Researcher: A glutamate flanked by two glutamines marks this site on CutA, a divalent-cation tolerance protein from Limnobacter. The binder is an antibody Fv, with a heavy chain (HC) and a light chain (LC), each numbered sequentially.

Target: MSDAEPMDSAAVWLAYTTVGNEADAQTLAHRLVQEQLARCVTLLPGARSVYVWQGQLETTPEVLLMVKCTDAQRHAMKMVWTDLHPYELPELLFVKADDGHAPYLDWIRGV

Starting design: VH: DVQLQESGPSLVKPSQTLSLTCSVTGDSMEYYSWSWIRKFPGNRLEYMGYVNFLGNPNYNPSLKSRISITRDTSKNQYYLDLNSVTTEDTATYYCANVYGRYWGQGTLVTVSA VL: DIVLTQSPATLSVTPGNSVSLSCRASQSVYASVHWYQQKSHESPRLLIKATSQLMSGIPSRFSGSGSGTDFTLSINSVETEDFGMYFCQQVLLPPYTFGGGTKLEIK

Structure prediction before any mutation:
Amino acid sequence: MSDAEPMDSAAVWLAYTTVGNEADAQTLAHRLVQEQLARCVTLLPGARSVYVWQGQLETTPEVLLMVKCTDAQRHAMKMVWTDLHPYELPELLFVKADDGHAPYLDWIRGV
Amino acid sequence: DVQLQESGPSLVKPSQTLSLTCSVTGDSMEYYSWSWIRKFPGNRLEYMGYVNFLGNPNYNPSLKSRISITRDTSKNQYYLDLNSVTTEDTATYYCANVYGRYWGQGTLVTVSA
Amino acid sequence: DIVLTQSPATLSVTPGNSVSLSCRASQSVYASVHWYQQKSHESPRLLIKATSQLMSGIPSRFSGSGSGTDFTLSINSVETEDFGMYFCQQVLLPPYTFGGGTKLEIK
Repeated sequence: MSDAEPMDSAAVWLAYTTVGNEADAQTLAHRLVQEQLARCVTLLPGARSVYVWQGQLETTPEVLLMVKCTDAQRHAMKMVWTDLHPYELPELLFVKADDGHAPYLDWIRGV
Repeated sequence: DVQLQESGPSLVKPSQTLSLTCSVTGDSMEYYSWSWIRKFPGNRLEYMGYVNFLGNPNYNPSLKSRISITRDTSKNQYYLDLNSVTTEDTATYYCANVYGRYWGQGTLVTVSA
Repeated sequence: DIVLTQSPATLSVTPGNSVSLSCRASQSVYASVHWYQQKSHESPRLLIKATSQLMSGIPSRFSGSGSGTDFTLSINSVETEDFGMYFCQQVLLPPYTFGGGTKLEIK
């Protein structure tokens, strides 16, 4: 089964996910970069997630990961996410970069 | 559901090249990274290396001059070549995805004159 | 290479008792340790990923803990199907090395 959306080799994406502690954040960030699923991962500690779970309002400390990747990496990341992320229902949200510093965008693309 | 199957010779002579194929069914290998792992007599596991979803390999330095891991996404196959084998390369060879969730059955390769 | 040292090499246990298996890394691997079970004539089976995340279909009597350099696989109330080899693997830096294994056998 293929994704109906065509590949865009010029696109650069930001992906967002969270994990529950620093050790899991380092683990995930290293795997993403080591396996070339991402070009760069920025870890932002000190995040808190607020949500309702099973009828209760919760505030959960987390580490936010901002992942910089290409369109090919976005597709690969979606394919392997449940194997890679420690959570049962892992967050993975993408935002396309409309513009940026051209040399940095080229670095993300591998040019 | 992903399934892996190793194939290749069960007997290889010293100094020859050991060549194995891993066939992947149930999903496309295009987005996965795939490893070769071997188990020696005595239950020691050695991570030999992998090829990532972009086709870039990473090899155990102890094998770097002898090992090649490649893939053919059109056939959903990836390959191990281990050159210049000795009897110390006798082992059960497994293919697996890099994340450890999917493993082949393993194939015993004996290196003997 | 990151060296993983598993202890004990062999662990004899009466079914119903609980055990803990140790894996120690030569340098910090954060939470990047997987645990596998391998029974005779079978392929390794991933039990736990990323130190503590139990894989789907694995009984809840299995659990994992640790971080940095010291990691533990625990089996509460060992059952007869649990006997076999157990391996840890670090998955932080290639080569993704394995420990030497712990054989869990009936007492």

Modeller: That glutamate is E35, on a largely helical surface. Residues marked HC or LC belong to the binder, and unmarked ones to the target. Every structure and outcome here is computed, with nothing measured.

Researcher: Is R to K at HC position 101 favourable or unfavourable for predicted binding?

Modeller: Neither; it looks neutral. In CDR-H3, the arginine rests against D83 and forms a salt bridge with it. Lysine keeps only the bridge, which suggests that the charge is what counts. The starting design remains the parent, the best so far.

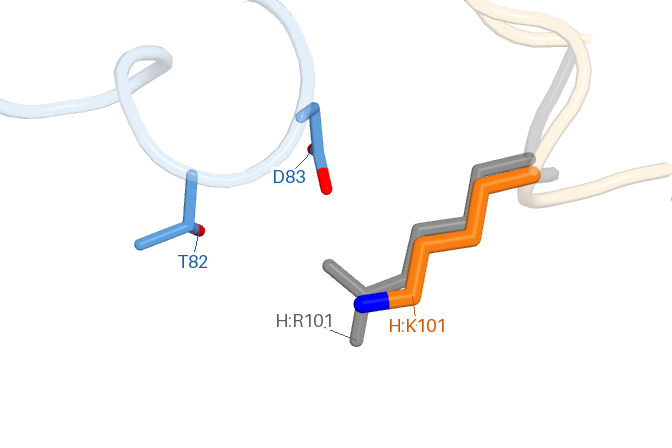
R to K at HC position 101 near target T82 and D83, with the old side chain gray, the new one orange and target residues blue. Only one of the repeated predictions is pictured each time, with dashes for its possible hydrogen bonds; the discussion ignores those that don't recur across predictions.

Researcher: Do S to D at HC position 33, F to V at HC position 53 and Y to W at LC position 30 weaken predicted binding?

Modeller: Yes, greatly, and the mutant has no reliable pose. In the parent, HC S33 grazes E35, HC F53 covers Q36, L37, Q73 and A76, and LC Y30 lies against A23, Q26 and H30. Aspartate might repel E35, and valine covers less surface, but the edits cannot be judged separately.

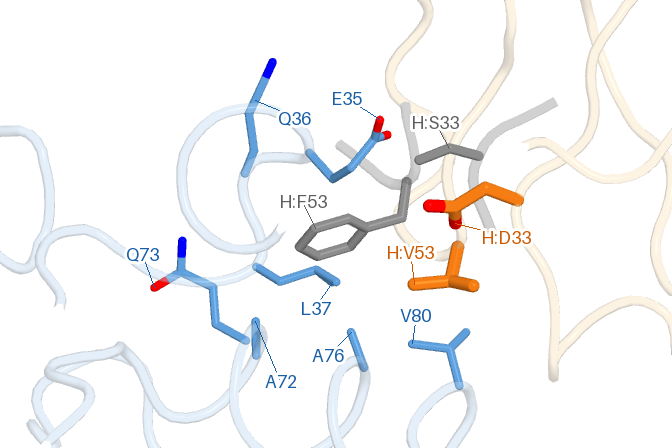
S to D at HC position 33 and F to V at HC position 53, with target E35, Q36, L37 and A76.

Researcher: Do Y to T at HC position 50, Y to W at LC position 30 and S to T at LC position 32 make a better or worse binder?

Modeller: A worse one, as predicted. HC T50 loses the tyrosine's contact with E35, and LC W30 touches only H30. LC T32 just brushes T27 and R31, whereas serine hydrogen-bonds to T27. The backbone bonds from LC A31 to T27 and HC V98 to R31 also go, so the losses span both chains.

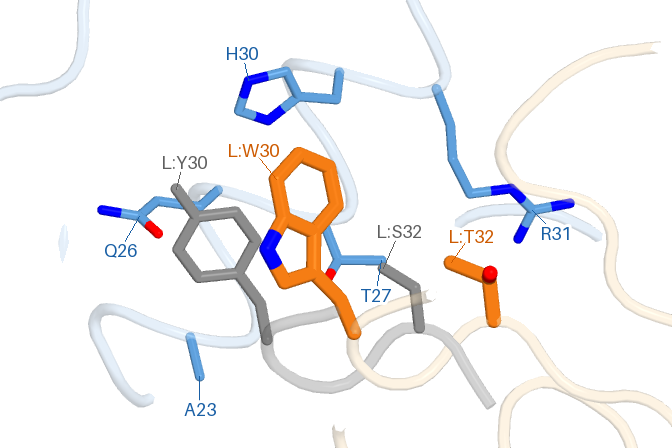
Y to W at LC position 30 and S to T at LC position 32, with target A23, T27, H30 and R31.

Researcher: Is Y to P at LC position 96 favourable or unfavourable?

Modeller: Strongly unfavourable for predicted binding, with no trustworthy pose. This CDR-L3 tyrosine leans on E35 and hydrogen-bonds to it. Proline lacks the reach and the hydroxyl, and may also distort the loop.

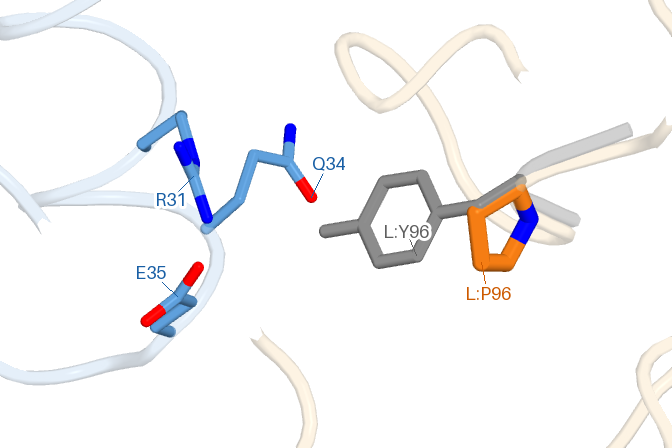
Y to P at LC position 96, with target R31, Q34 and E35.

Researcher: Do N to S at HC position 97, A to L at LC position 31 and Q to W at LC position 53 give a weaker binder?

Modeller: Yes, a far weaker one in the prediction, and its placement is uncertain. In the parent, HC N97 skims D83, LC A31 sits against A23 and LC Q53 meets P86. The two larger side chains could crowd the interface, though no culprit is isolated.

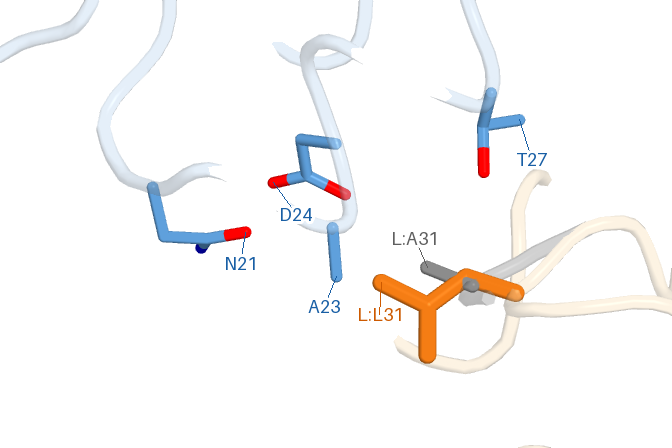
A to L at LC position 31, with target A23, D24 and T27.

Researcher: Does V to S at HC position 98 make a better or worse binder?

Modeller: Neither; predicted binding stays comparable. This CDR-H3 residue bonds to R31 through its backbone, which serine does equally well. Elsewhere, HC S33 gains a hydrogen bond to E35 and LC S32 loses its packing against T27. The parent is unchanged.

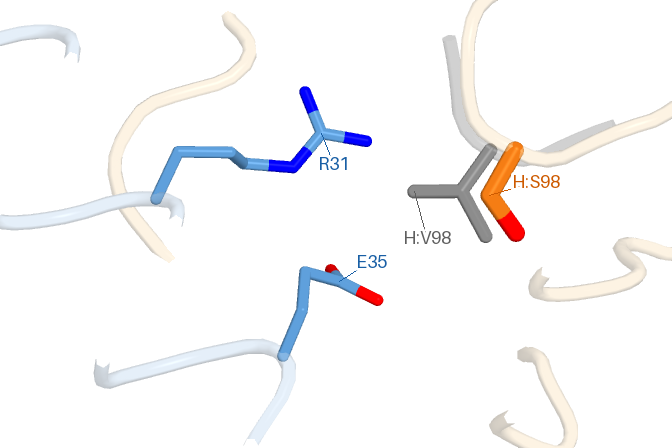
V to S at HC position 98, with target R31 and E35.

Researcher: Is Q to V at LC position 53 favourable or unfavourable?

Modeller: Favourable for predicted binding, and this mutant becomes the parent. Both side chains touch P86 from CDR-L2, so the contacts alone don't explain the gain. A compact, nonpolar valine may suit the proline ring better than a flexible, polar glutamine.

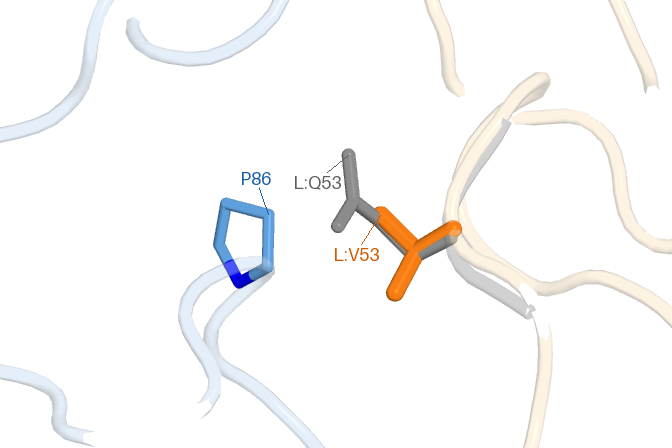
Q to V at LC position 53, with target P86.

Researcher: Does A to M at LC position 31 weaken the binder?

Modeller: Yes, it is predicted to be weaker, so alanine stays. Methionine keeps the A23 contact and the backbone bond to T27, and adds packing against D24 and T27. But LC Y30 loses A23, and LC S32 loses its backbone bond to T27. The extra bulk seems to unseat its CDR-L1 neighbours.

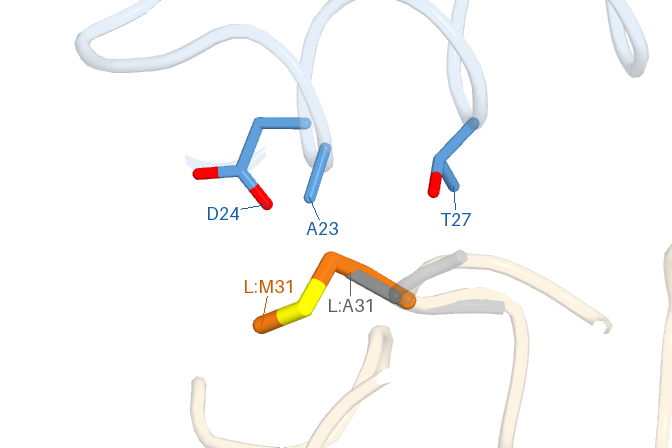
A to M at LC position 31, with target A23, D24 and T27.

Researcher: Does V to N at HC position 98 make a better or worse binder?

Modeller: A better predicted binder, and the new parent. Asparagine keeps the backbone bond to R31 and adds a hydrogen bond to E35, plausibly because its amide reaches further than serine's hydroxyl. HC N52 also gains a bond to the E35 backbone, while HC Y31 picks up M7 and HC F53 picks up A72.

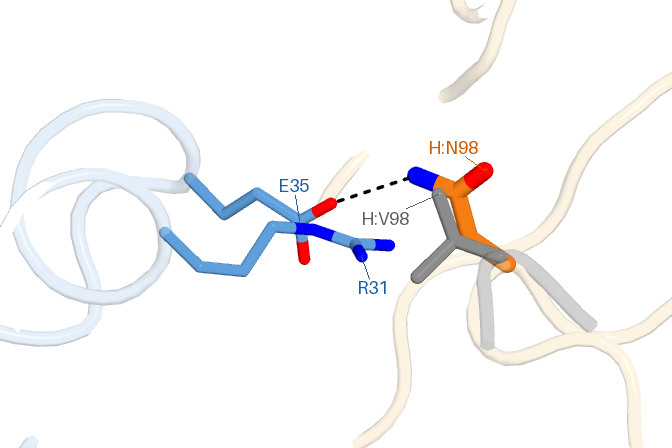
V to N at HC position 98, with target R31 and E35.

Researcher: Are Y to F at HC position 99, S to L at LC position 32 and Y to W at LC position 96 favourable or unfavourable together?

Modeller: Very unfavourable in the prediction, which yields no dependable pose. In the parent, HC Y99 lies among R31, V80, D83 and L84, LC S32 bonds to T27, and LC Y96 now bonds to both R31 and E35. Each edit removes a hydroxyl and two add bulk, so any of them could contribute.

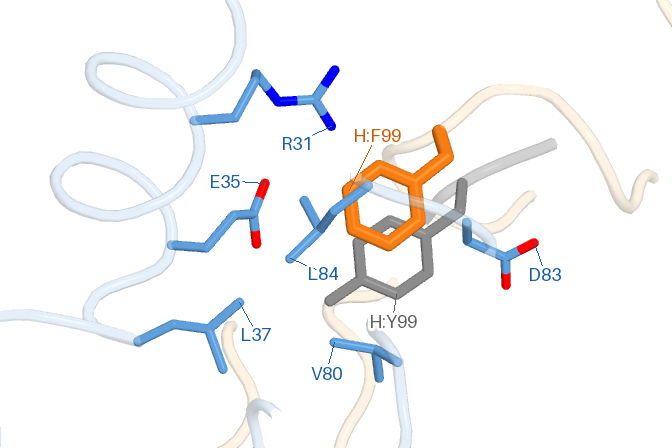
Y to F at HC position 99, with target R31, V80, D83 and L84.

Researcher: Does N to K at HC position 52 give a weaker binder?

Modeller: Yes, predicted binding is much weaker. The CDR-H2 asparagine hydrogen-bonds to Q36 and the E35 backbone. Lysine gives up both, bonding to the Q34 backbone and lying against Q36, with no salt bridge to E35. HC L54 also loses Q36. A short amide apparently fits here better than a long, charged chain.

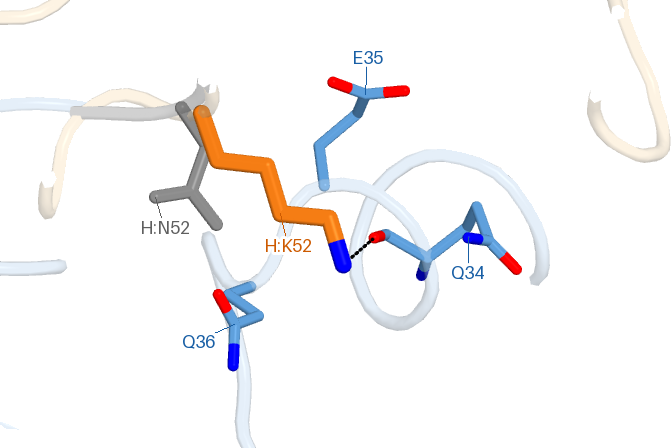
N to K at HC position 52, with target Q34, E35 and Q36.

Researcher: Do Y to F at HC position 32, F to H at HC position 53 and L to D at LC position 92 make a better or worse binder?

Modeller: A far worse one, as modelled. HC F32 still meets M79 and V80. HC H53 gives up A72 and Q73 but bonds to the Q36 backbone. LC D92 swaps leucine's packing against H30 for a hydrogen bond. Burying that charge could be costly, but the contacts don't settle the cause.

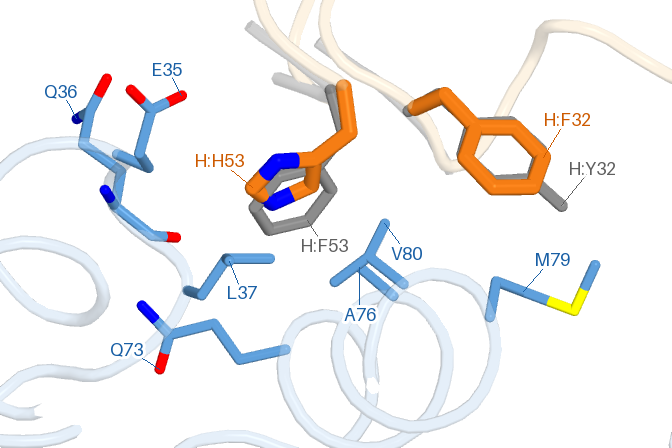
F to H at HC position 53 and Y to F at HC position 32, with target Q36, L37, M79 and V80.

Researcher: Are F to H at HC position 53, S to G at LC position 32 and P to L at LC position 94 favourable or unfavourable together?

Modeller: Favourable for predicted binding, and all three pass into the parent. HC H53 again bonds to the Q36 backbone while covering Q36, L37 and A76. LC G32 gives up serine's side-chain contacts with T27 but keeps the backbone bond. LC L94 still touches Q34 and adds a backbone bond to it, perhaps using the NH that proline lacks. LC L92 gains a backbone bond to Q34 too. No single edit can take the credit, though histidine alone seems unlikely to explain the previous mutant's drop.

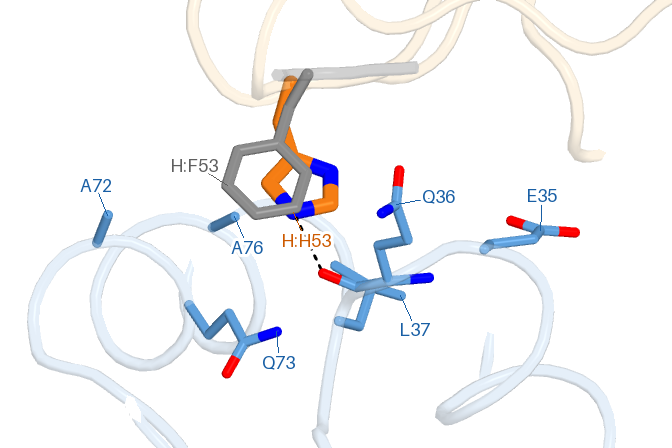
F to H at HC position 53, with target Q36, L37 and A76.

Researcher: Do Y to S at HC position 50, N to S at HC position 52 and G to T at LC position 32 weaken the binder?

Modeller: Yes, the predicted loss is large. HC Y50 rests on E35 and by now bonds to the Q34 backbone; serine holds neither. HC S52 keeps Q36 but loses the E35 backbone. LC T32 touches T27 without glycine's backbone bond. New contacts with E35 from HC S33, HC N98 and HC Y99 apparently fail to compensate.

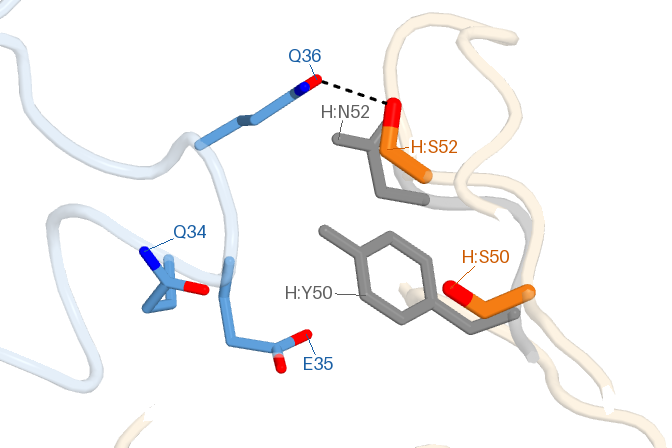
N to S at HC position 52 and Y to S at HC position 50, with target Q34, E35 and Q36.

Researcher: Does Y to W at LC position 30, on its own, make a better or worse binder?

Modeller: Neither; it is predicted to be comparable, and the parent stays. Tryptophan keeps A23 and Q26 and reaches E22, while HC Y50 loses Q34 and E35, and HC N98 loses its bond to E35. These shifts may offset each other. The earlier mutants carrying this tryptophan may therefore have suffered from their other edits, although their parent was different.

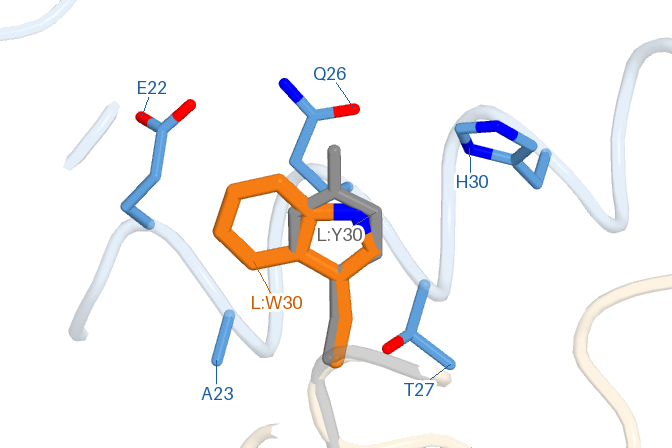
Y to W at LC position 30, with target E22, A23 and Q26.

Researcher: Which design is best overall?

Modeller: It carries F to H at HC position 53, V to N at HC position 98, S to G at LC position 32, Q to V at LC position 53 and P to L at LC position 94. Its predicted binding is far better than at the start, and its interface is modelled with confidence.

Final design: VH: DVQLQESGPSLVKPSQTLSLTCSVTGDSMEYYSWSWIRKFPGNRLEYMGYVNHLGNPNYNPSLKSRISITRDTSKNQYYLDLNSVTTEDTATYYCANNYGRYWGQGTLVTVSA VL: DIVLTQSPATLSVTPGNSVSLSCRASQSVYAGVHWYQQKSHESPRLLIKATSVLMSGIPSRFSGSGSGTDFTLSINSVETEDFGMYFCQQVLLLPYTFGGGTKLEIK

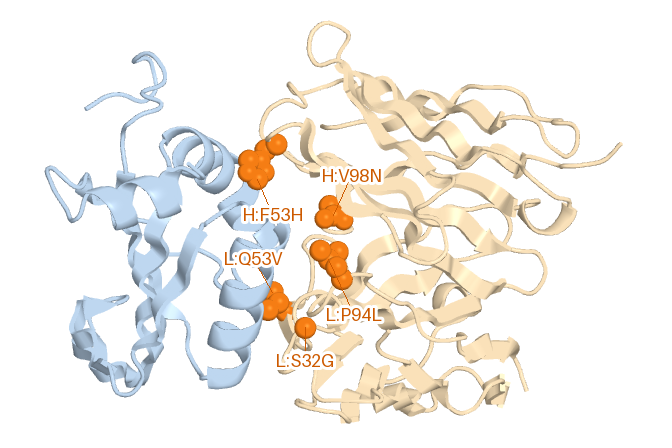
The final complex, with the target pale blue, the binder pale orange and the changed side chains as orange spheres.

Researcher: What does this target want from a binder?

Modeller: The predictions favour hydrogen-bond partners around Q34, E35 and Q36: asparagines at HC positions 52 and 98, and tyrosines at HC position 50 and LC position 96. The best design adds histidine at HC position 53 and backbone bonds from LC L92 and LC L94. It keeps aromatic rings at HC positions 31, 32 and 99 against the helix bearing M79 and V80.

D83 appears to accept either arginine or lysine at HC position 101, and P86 favours valine over glutamine at LC position 53. Near T27, small residues at LC positions 31 and 32 seem to preserve the backbone bonds, while LC position 30 takes tyrosine or tryptophan.

The predictions argue against lysine at HC position 52, proline at LC position 96 and bulk at LC position 31. Shrinking HC Y50 or enlarging LC position 32 also looks risky, though that evidence comes only from combined edits.